The target is the catalytic domain of a dual specificity phosphatase from Acidobacteriaceae.

Target sequence: MIQVYPNLFVGSQDDYEMGRNEFGSWLVIQACKEPYHRQALGYTGRAVSKDHPEYLIAKRDNRLILNLVDAADPAYIPDEIMDTAISEIHAALARGQQVFVHCNQGHSRSPAIAMLYMGTHTDVLPLSFEDARVTFSGIYPPFAPAGGTSGFLRRRWLLLR

Starting minibinder: MKSPSEIEFELLMQIAAPLFKRKLFLIRLIKKASSGGSSESSRKLIPPLEAAAEIAVSMLRAVRKRMNKLDNEDDDDDDDDYDYDQ

In silico complex, binder last:
């Protein structure tokens, strides 16, 4: 896992499972439907009903668990998931808590959330999306966003002041 | 009543979980064998452990790539309504 901002770390499912006993006091954001969201809700099929109250987001102890797949199309990334994630990061960092955001491979979903946080709640990234992507890739070399996460970030950068 | 894509996803999920556990197990063994206190016989196991780990990584990547494609297509199936733009 790699530190991208004070008290903010990004990585993979491997990073989480290898260090699992060390995250007890942290906020952990699990930006992957498989396996953690499925396990939290206890369903066995491919997907849970859209009517389930935790369909998008489940909270379990120190884990914020997101129903997020690595989508090819940004239209399939819910704003509620991304906005909740960066709001929880902001609140946790404000209280001096360490935050770990991970997905399965650590290439797309989890670094995209961290980049969105840094663009939305800090001034450390450029206002140009292309420059911000280059700057963030320098901070987090494994960054390789899929079309959905890349397109979502580009749209959100247009909304920055 | 499950669609072919739902059946495939569930089978892939059943494959992915044990592959991930095997990958983590192999990584832990490699770390243990690489430690400063490890024996020479333990260190001789590193190359075959790395080869096995690379196979698990490759298989898991392929399985997860297919699962992700299916999850993207299922959203498209919900949007494939014949009358939503007509």
């Amino acid at each position: 896992m790699i530190q991208v901002y004070p008290n903010l770390f990004v990585g993979s499912q491997d990073d989480y499972e290898m260090g699992r006993n060390e995250f007890g006091s942290w906020l952990v954001i699990q930006a992957c439907k498989e396996p953690y969201h499925r396990q939290a809700l206890g369903y066995t099929g491919r997907a849970v009903s859209k009517d389930h109250p935790e369909y998008l987001i489940a909270k379990r102890d120190n884990r914020l668990i997101l129903n997020l797949v690595d989508a090819a199309d940004p239209a399939y990334i819910p704003d509620e998931i991304m906005d909740t994630a960066i709001s929880e990061i902001h609140a946790a960092l404000a209280r001096g808590q360490q935050v770990f955001v991970h997905c399965n491979q650590g290439h797309s979903r989890s670094p995209a959330i961290a980049m969105l946080y840094m663009g939305t709640h800090t001034d450390v990234l450029p206002l140009s999306f292309e420059d911000a992507r280059v700057t963030f890739s320098g901070i987090y070399p494994p960054f390789a966003p899929a079309g959905g996460t890349s397109g979502f970030l580009r749209r959100r950068w247009l909304l920055l002041r | 009543m499950k669609s072919p894509s739902e059946i495939e996803f569930e089978l892939l999920m059943q494959i992915a979980a044990p592959l991930f556990k095997r990958k983590l197990f192999l990584i832990r063994l490699i770390k243990k064998a690489s430690s400063g206190g490890s024996s020479e016989s333990s260190r001789k196991l590193i190359p075959p452990l790395e080869a096995a780990a690379e196979i698990a990584v490759s298989m898991l990547r392929a399985v997860r790539k297919r699962m992700n494609k299916l999850d993207n297509e299922d959203d498209d199936d919900d949007d494939d309504d014949y009358d939503y733009d007509q």

Every structure and outcome here is computed, with effects judged at the predicted interface rather than measured.

Is the F9M variant an improvement or a regression over the starting design, our first baseline?

Prediction: A large regression. F9, on the binder's first helix, lies against the target's E34 and R46. With methionine there, the binder cannot be placed reliably. A flat ring probably supports those long side chains better than a flexible chain does.

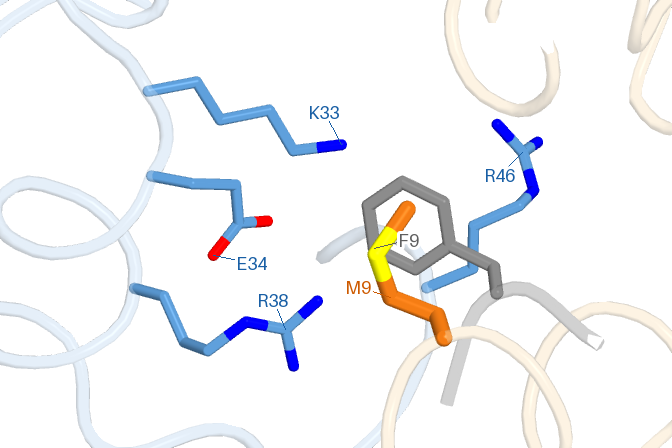
F9M near the target's K33, E34, R38 and R46, with the old side chain gray, the new one orange and target residues blue. Throughout, dashed lines are the polar contacts of just the one model drawn; the text follows the consensus of the predictions, so the two can differ.

I need a binder at least as good as the baseline. Does F9Y clear that bar?

Prediction: Yes, and it surpasses it. Tyrosine keeps the ring against the target's E34 and R46 and adds a hydrogen bond to E34, while the binder shifts position. A ring with a polar tip seems well suited to this charged patch. F9Y joins the baseline.

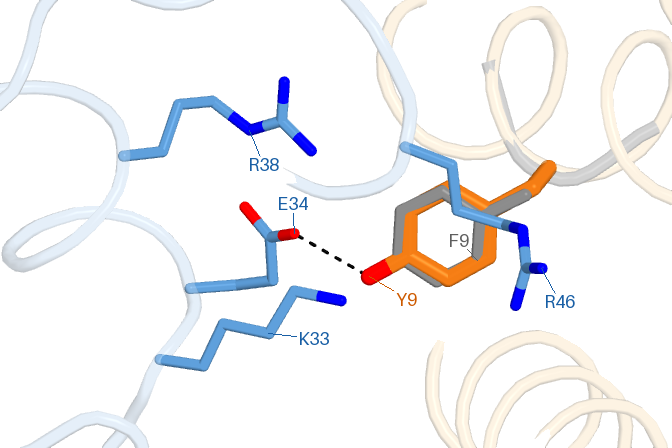
F9Y near the target's K33, E34, R38 and R46.

Does Y9L+D81S leave binding intact?

Prediction: No, it impairs binding severely, leaving no trustworthy model of the complex. Leucine gives up the ring and hydroxyl that engage the target's E34 and R46. The binder's D81 sits in a loop with no lasting target contact, so Y9L is the likelier cause, though it isn't tested alone.

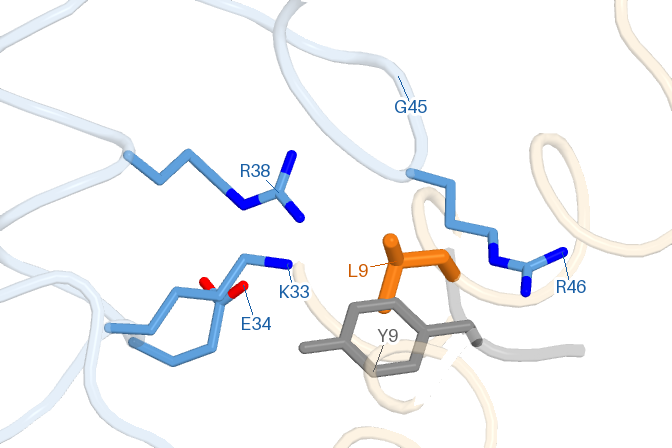
Y9L near the target's K33, E34, R38, G45 and R46.

What's the verdict on D74P?

Prediction: Neutral, with binding about unchanged. D74, on the binder's second helix, forms a salt bridge with the target's R46, which proline only grazes. The binder's D71 also loses its bridge to R46, but the backbone of its L70 gains a hydrogen bond there, perhaps compensating. The baseline keeps D74.

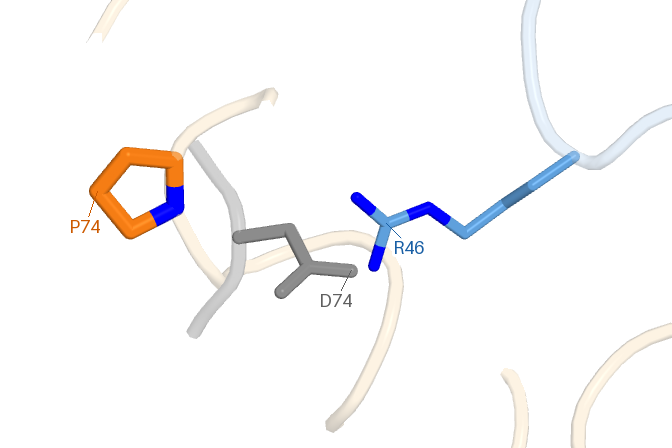
D74P beside the target's R46.

Is D74E a step up or a step down from the baseline?

Prediction: Neither; it performs on par. Glutamate still rests against the target's R46, but without the salt bridge. The binder's L70 backbone again bonds to R46, and its R64 meets the target's N104. The bridge from position 74 appears replaceable, and the baseline stands.

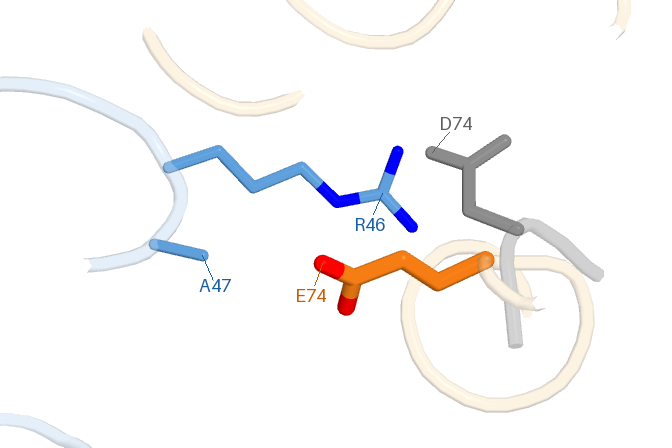
D74E beside the target's R46 and A47.

Is F20Y+N68D at least as good as the baseline?

Prediction: Yes, it matches it. On the first helix, Y20 keeps phenylalanine's contacts with the target's Q13 and E17 and adds a hydrogen bond to D14. On the second, D68 loses asparagine's hydrogen bond to the backbone of the target's D70. The binder shifts, its R61 reaching the target's Q105 and its N72 losing a bond to A72. Gains and losses may cancel, and neither mutation is kept.

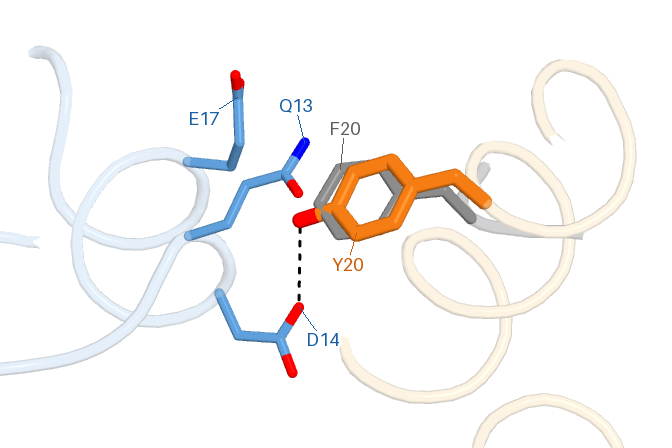
F20Y near the target's Q13, D14 and E17.

Does binding hold up under E6D?

Prediction: Yes, and it improves. E6, early in the first helix, only brushes the target's R46, whereas aspartate settles against it in a salt bridge. The binder's S5 and E10 also gain hydrogen bonds to R46, and E10 meets the target's G45. The shorter side chain seems to put the same charge in a better place. E6D enters the baseline.

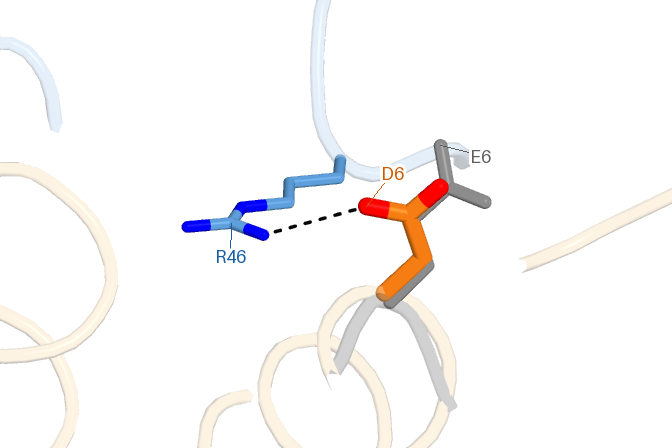
E6D beside the target's R46.

How does D71E fare?

Prediction: Neutral, with binding much the same. Either acid at this second-helix position bridges to the target's K33 and R46 and touches V69, so the extra length seems tolerated. The binder's N72 gains contact with the target's A72, while its Y9 loses a hydrogen bond it makes to K33 in the current baseline. D71 stays.

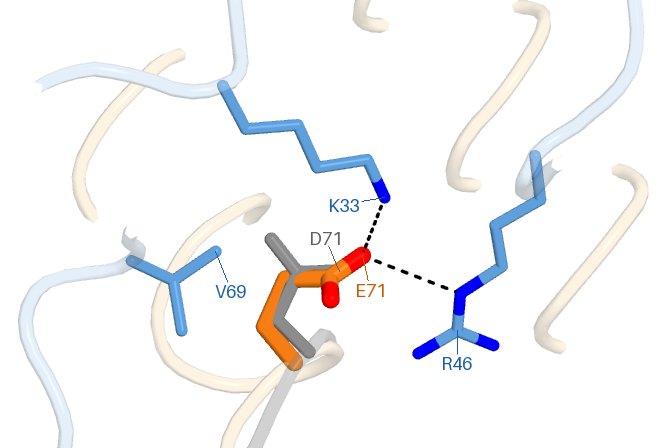
D71E near the target's K33, R46 and V69.

Does M13D+F20K improve on the baseline or fall behind it?

Prediction: It falls far behind, with no dependable placement of the binder. In the baseline, the binder's M13 leans on the target's R38, and its F20 on Q13 and E17. The new charges look complementary to R38 and E17, but both mutations remove nonpolar surface, which may matter more. Their separate effects are unknown.

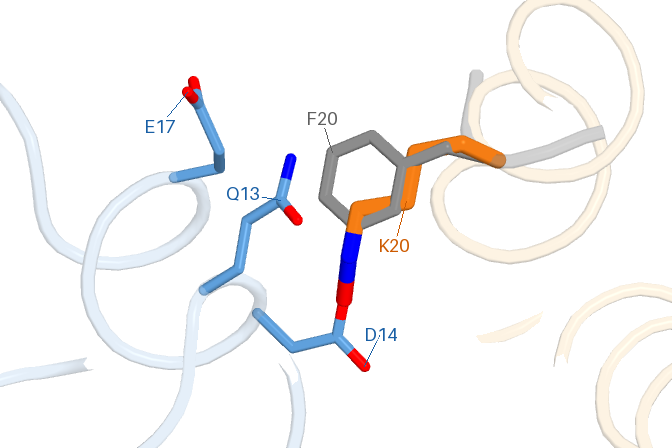
F20K near the target's Q13, D14 and E17.

Does Y9F+N68R meet the standard set by the baseline?

Prediction: No, it falls far short. F9 still lies against the target's E34 and R46, but has no hydroxyl to bond with K33 and E34. R68 loses the backbone hydrogen bond to the target's D70 and hardly reaches that residue. The binder shifts, and its D71 lets go of the target's K33 and V69. Both mutations remove polar anchors, so both may contribute.

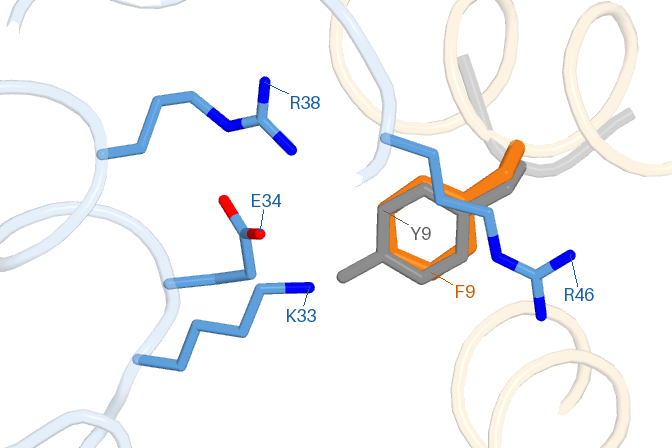
Y9F near the target's K33, E34, R38 and R46.

Is binding preserved with D6E+F20Y?

Prediction: Yes, it is essentially untouched. E6 gives up the salt bridge to the target's R46, and the binder's L70 loses a backbone bond to that arginine, while Y20 again bonds to the target's D14. Since aspartate beat glutamate at position 6 earlier, tyrosine may be making up the difference. The baseline is unchanged.

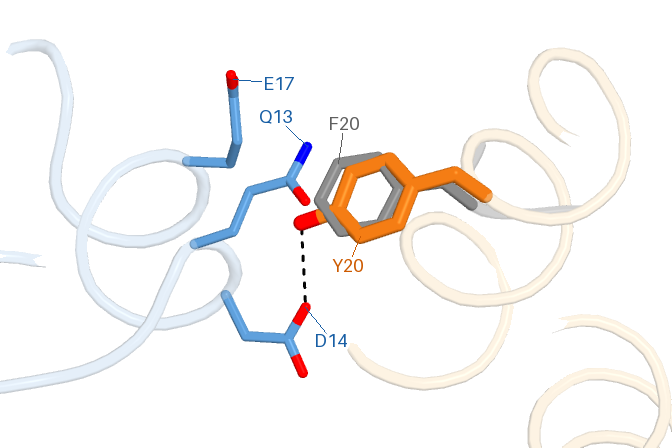
F20Y near the target's Q13, D14 and E17.

What's the verdict on L24H?

Prediction: Unfavourable, with much weaker binding. L24, on the first helix, nestles against the target's E17 and M18, but histidine keeps only E17. The binder's D6 also loses close contact with the target's R46, though its M67 picks up E34. A polar ring is probably a poor substitute for leucine beside the greasy methionine.

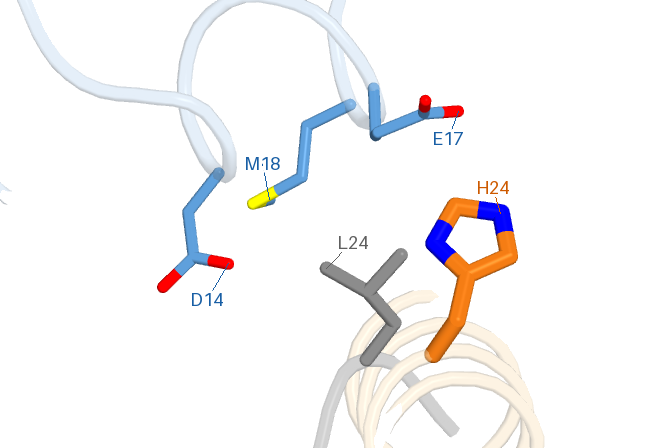
L24H near the target's D14, E17 and M18.

In terms of binding, is N68I an improvement or a regression?

Prediction: A regression. Isoleucine cannot make asparagine's hydrogen bond to the backbone of the target's D70 and keeps only glancing contact. The binder's Y9 also loses its bond to the target's K33, but that happened harmlessly with D71E, so the missing amide is the more plausible explanation.

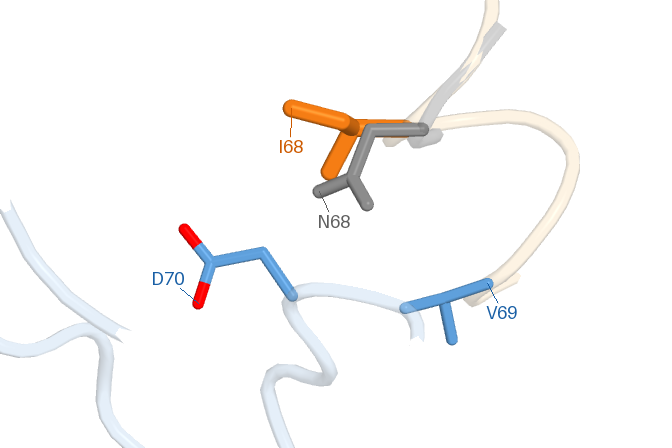
N68I beside the target's V69 and D70.

Can F20W+D74Q keep up with the baseline?

Prediction: No, it falls short. W20 touches the target's Q13 and E17 just as phenylalanine does, while Q74 loses the salt bridge and any stable contact with R46. Earlier mutations at 74 shed that bridge at no evident cost, so tryptophan's bulk may play a part, but the contacts don't settle it.

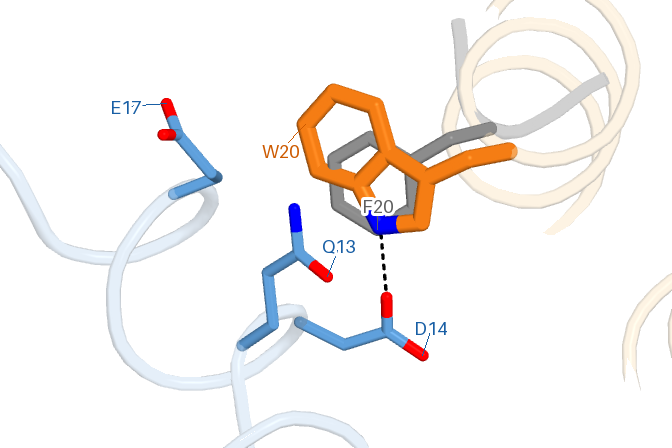
F20W near the target's Q13, D14 and E17.

Does D6Y+K31L leave binding intact?

Prediction: No, it is badly impaired, and no convincing complex emerges. Tyrosine replaces the small acid paired with the target's R46 with a bulky, uncharged ring. The binder's K31, further along the first helix, only skims the target's M18. That makes D6Y the stronger suspect, without clearing K31L.

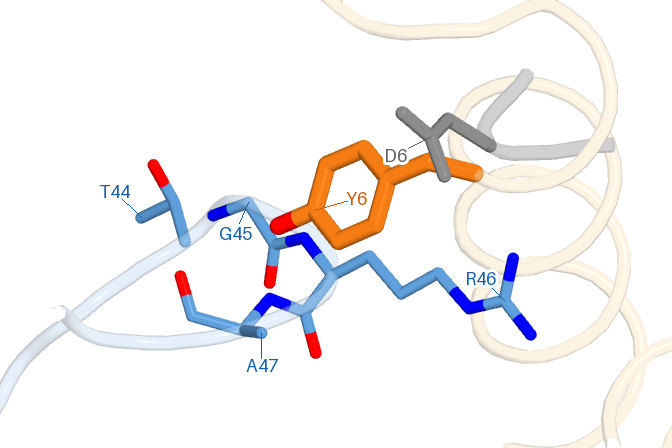
D6Y, with the variant overlaid on the earlier design's pose, near the target's T44, G45, R46 and A47.

What should we make of M13F+F20Y?

Prediction: Favourable, as binding improves. Where the binder's M13 reaches only the target's R38, phenylalanine also covers E34 and P35, and proline is a good partner for an aromatic ring. Y20 keeps the target's Q13 and E17 and hydrogen bonds to both the side chain and backbone of D14. Either mutation or both could supply the gain, and both join the baseline.

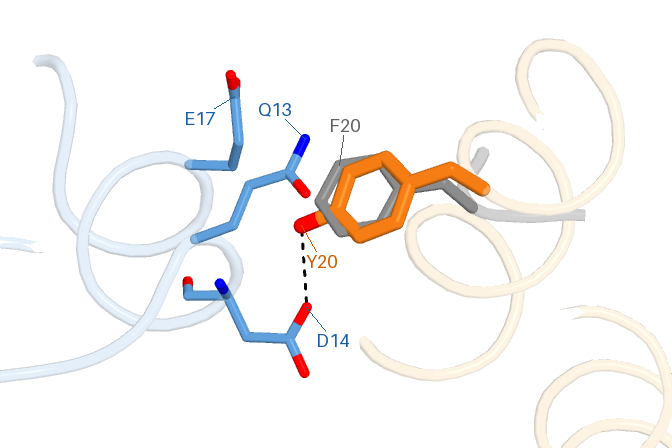
F20Y near the target's Q13, D14 and E17.

Is E10D better or worse than the baseline?

Prediction: Neither; it comes out level. The binder's E10 rests on the target's G45 and R46 and bonds to the R46 backbone. Aspartate instead forms a salt bridge with R38, touches T44 and bonds to the G45 backbone. The binder's K2 and Y9 also gain contacts on this loop, while its D6 and D71 loosen their hold on R46. It looks like an even trade, and E10 stays.

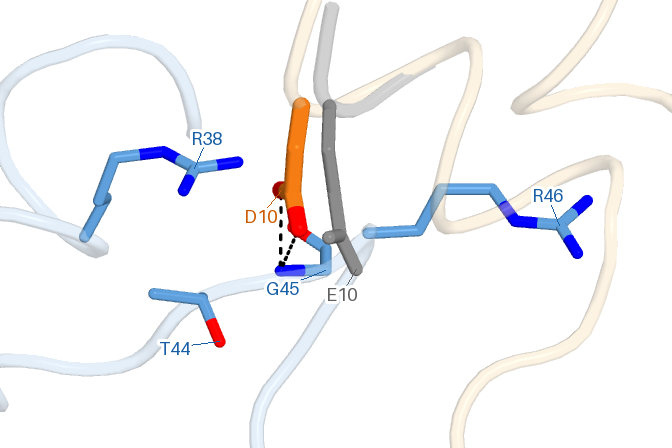
E10D near the target's R38, T44, G45 and R46.

I still need to match the baseline. Does S34R+D75L clear that bar?

Prediction: Yes, and it surpasses it. On the second helix, D75 has no consistent partner, but leucine reaches the target's V69 and Y76, whose nonpolar surfaces suit it. The binder's position 34 makes no regular contact as serine or arginine. The contacts therefore point to D75L, though it isn't tested alone. Both mutations are carried forward.

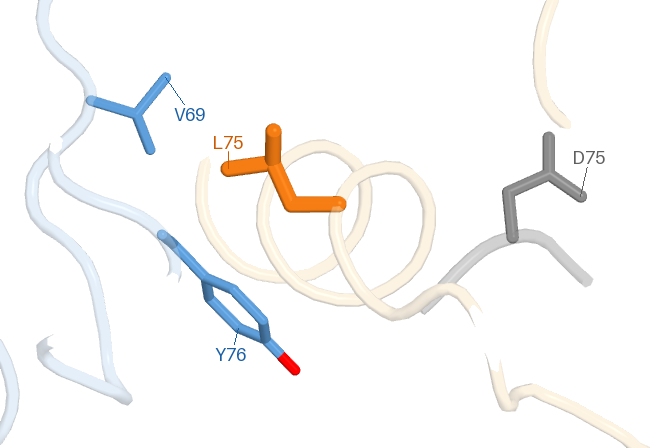
D75L near the target's V69 and Y76, with the old binder overlaid on the new pose.

The best design overall carries E6D+F9Y+M13F+F20Y+S34R+D75L. It is predicted to bind far better than the start, and its interface is modelled with confidence.

Final sequence: MKSPSDIEYELLFQIAAPLYKRKLFLIRLIKKARSGGSSESSRKLIPPLEAAAEIAVSMLRAVRKRMNKLDNEDLDDDDDDYDYDQ

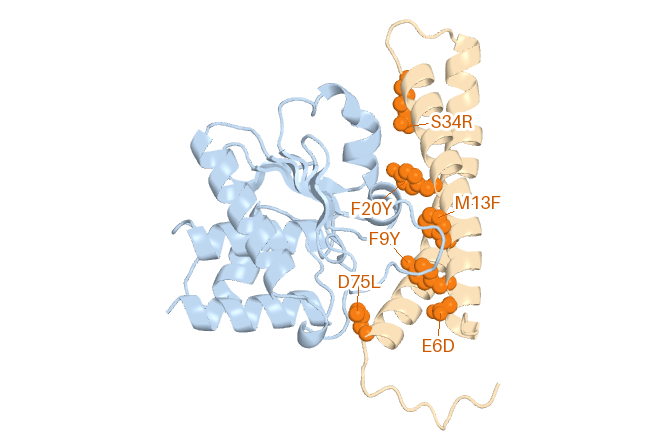
The final complex, with the target pale blue, the binder pale orange and side chains that differ from the start as orange spheres.

So what does this target want? Around its K33, E34, P35, R38 and R46, the predictions favor aromatic rings supported by acids. Tyrosine does best at binder position 9, offering both a flat face and hydrogen bonds, and a short aspartate does best at 6, paired with R46. Phenylalanine at 13 belongs to an improving pair, while either acid serves at 10 and 71.

Further along the first helix, the favored design has tyrosine at 20, bonding to the target's D14, and leucine at 24 against M18. The binder's K23, I27 and R28 also engage this patch but were never varied. On the second helix, the predictions favor asparagine at 68 for the backbone of the target's D70 and, more tentatively, leucine at 75 for V69 and Y76. Position 74 tolerates proline or glutamate.

The predictions argue against removing the ring at 9, putting histidine at 24 or placing isoleucine at 68. With less certainty, because the mutations come in pairs, they also discourage charges at 13 and 20, a bulky ring at 6, arginine at 68, and tryptophan at 20 alongside glutamine at 74.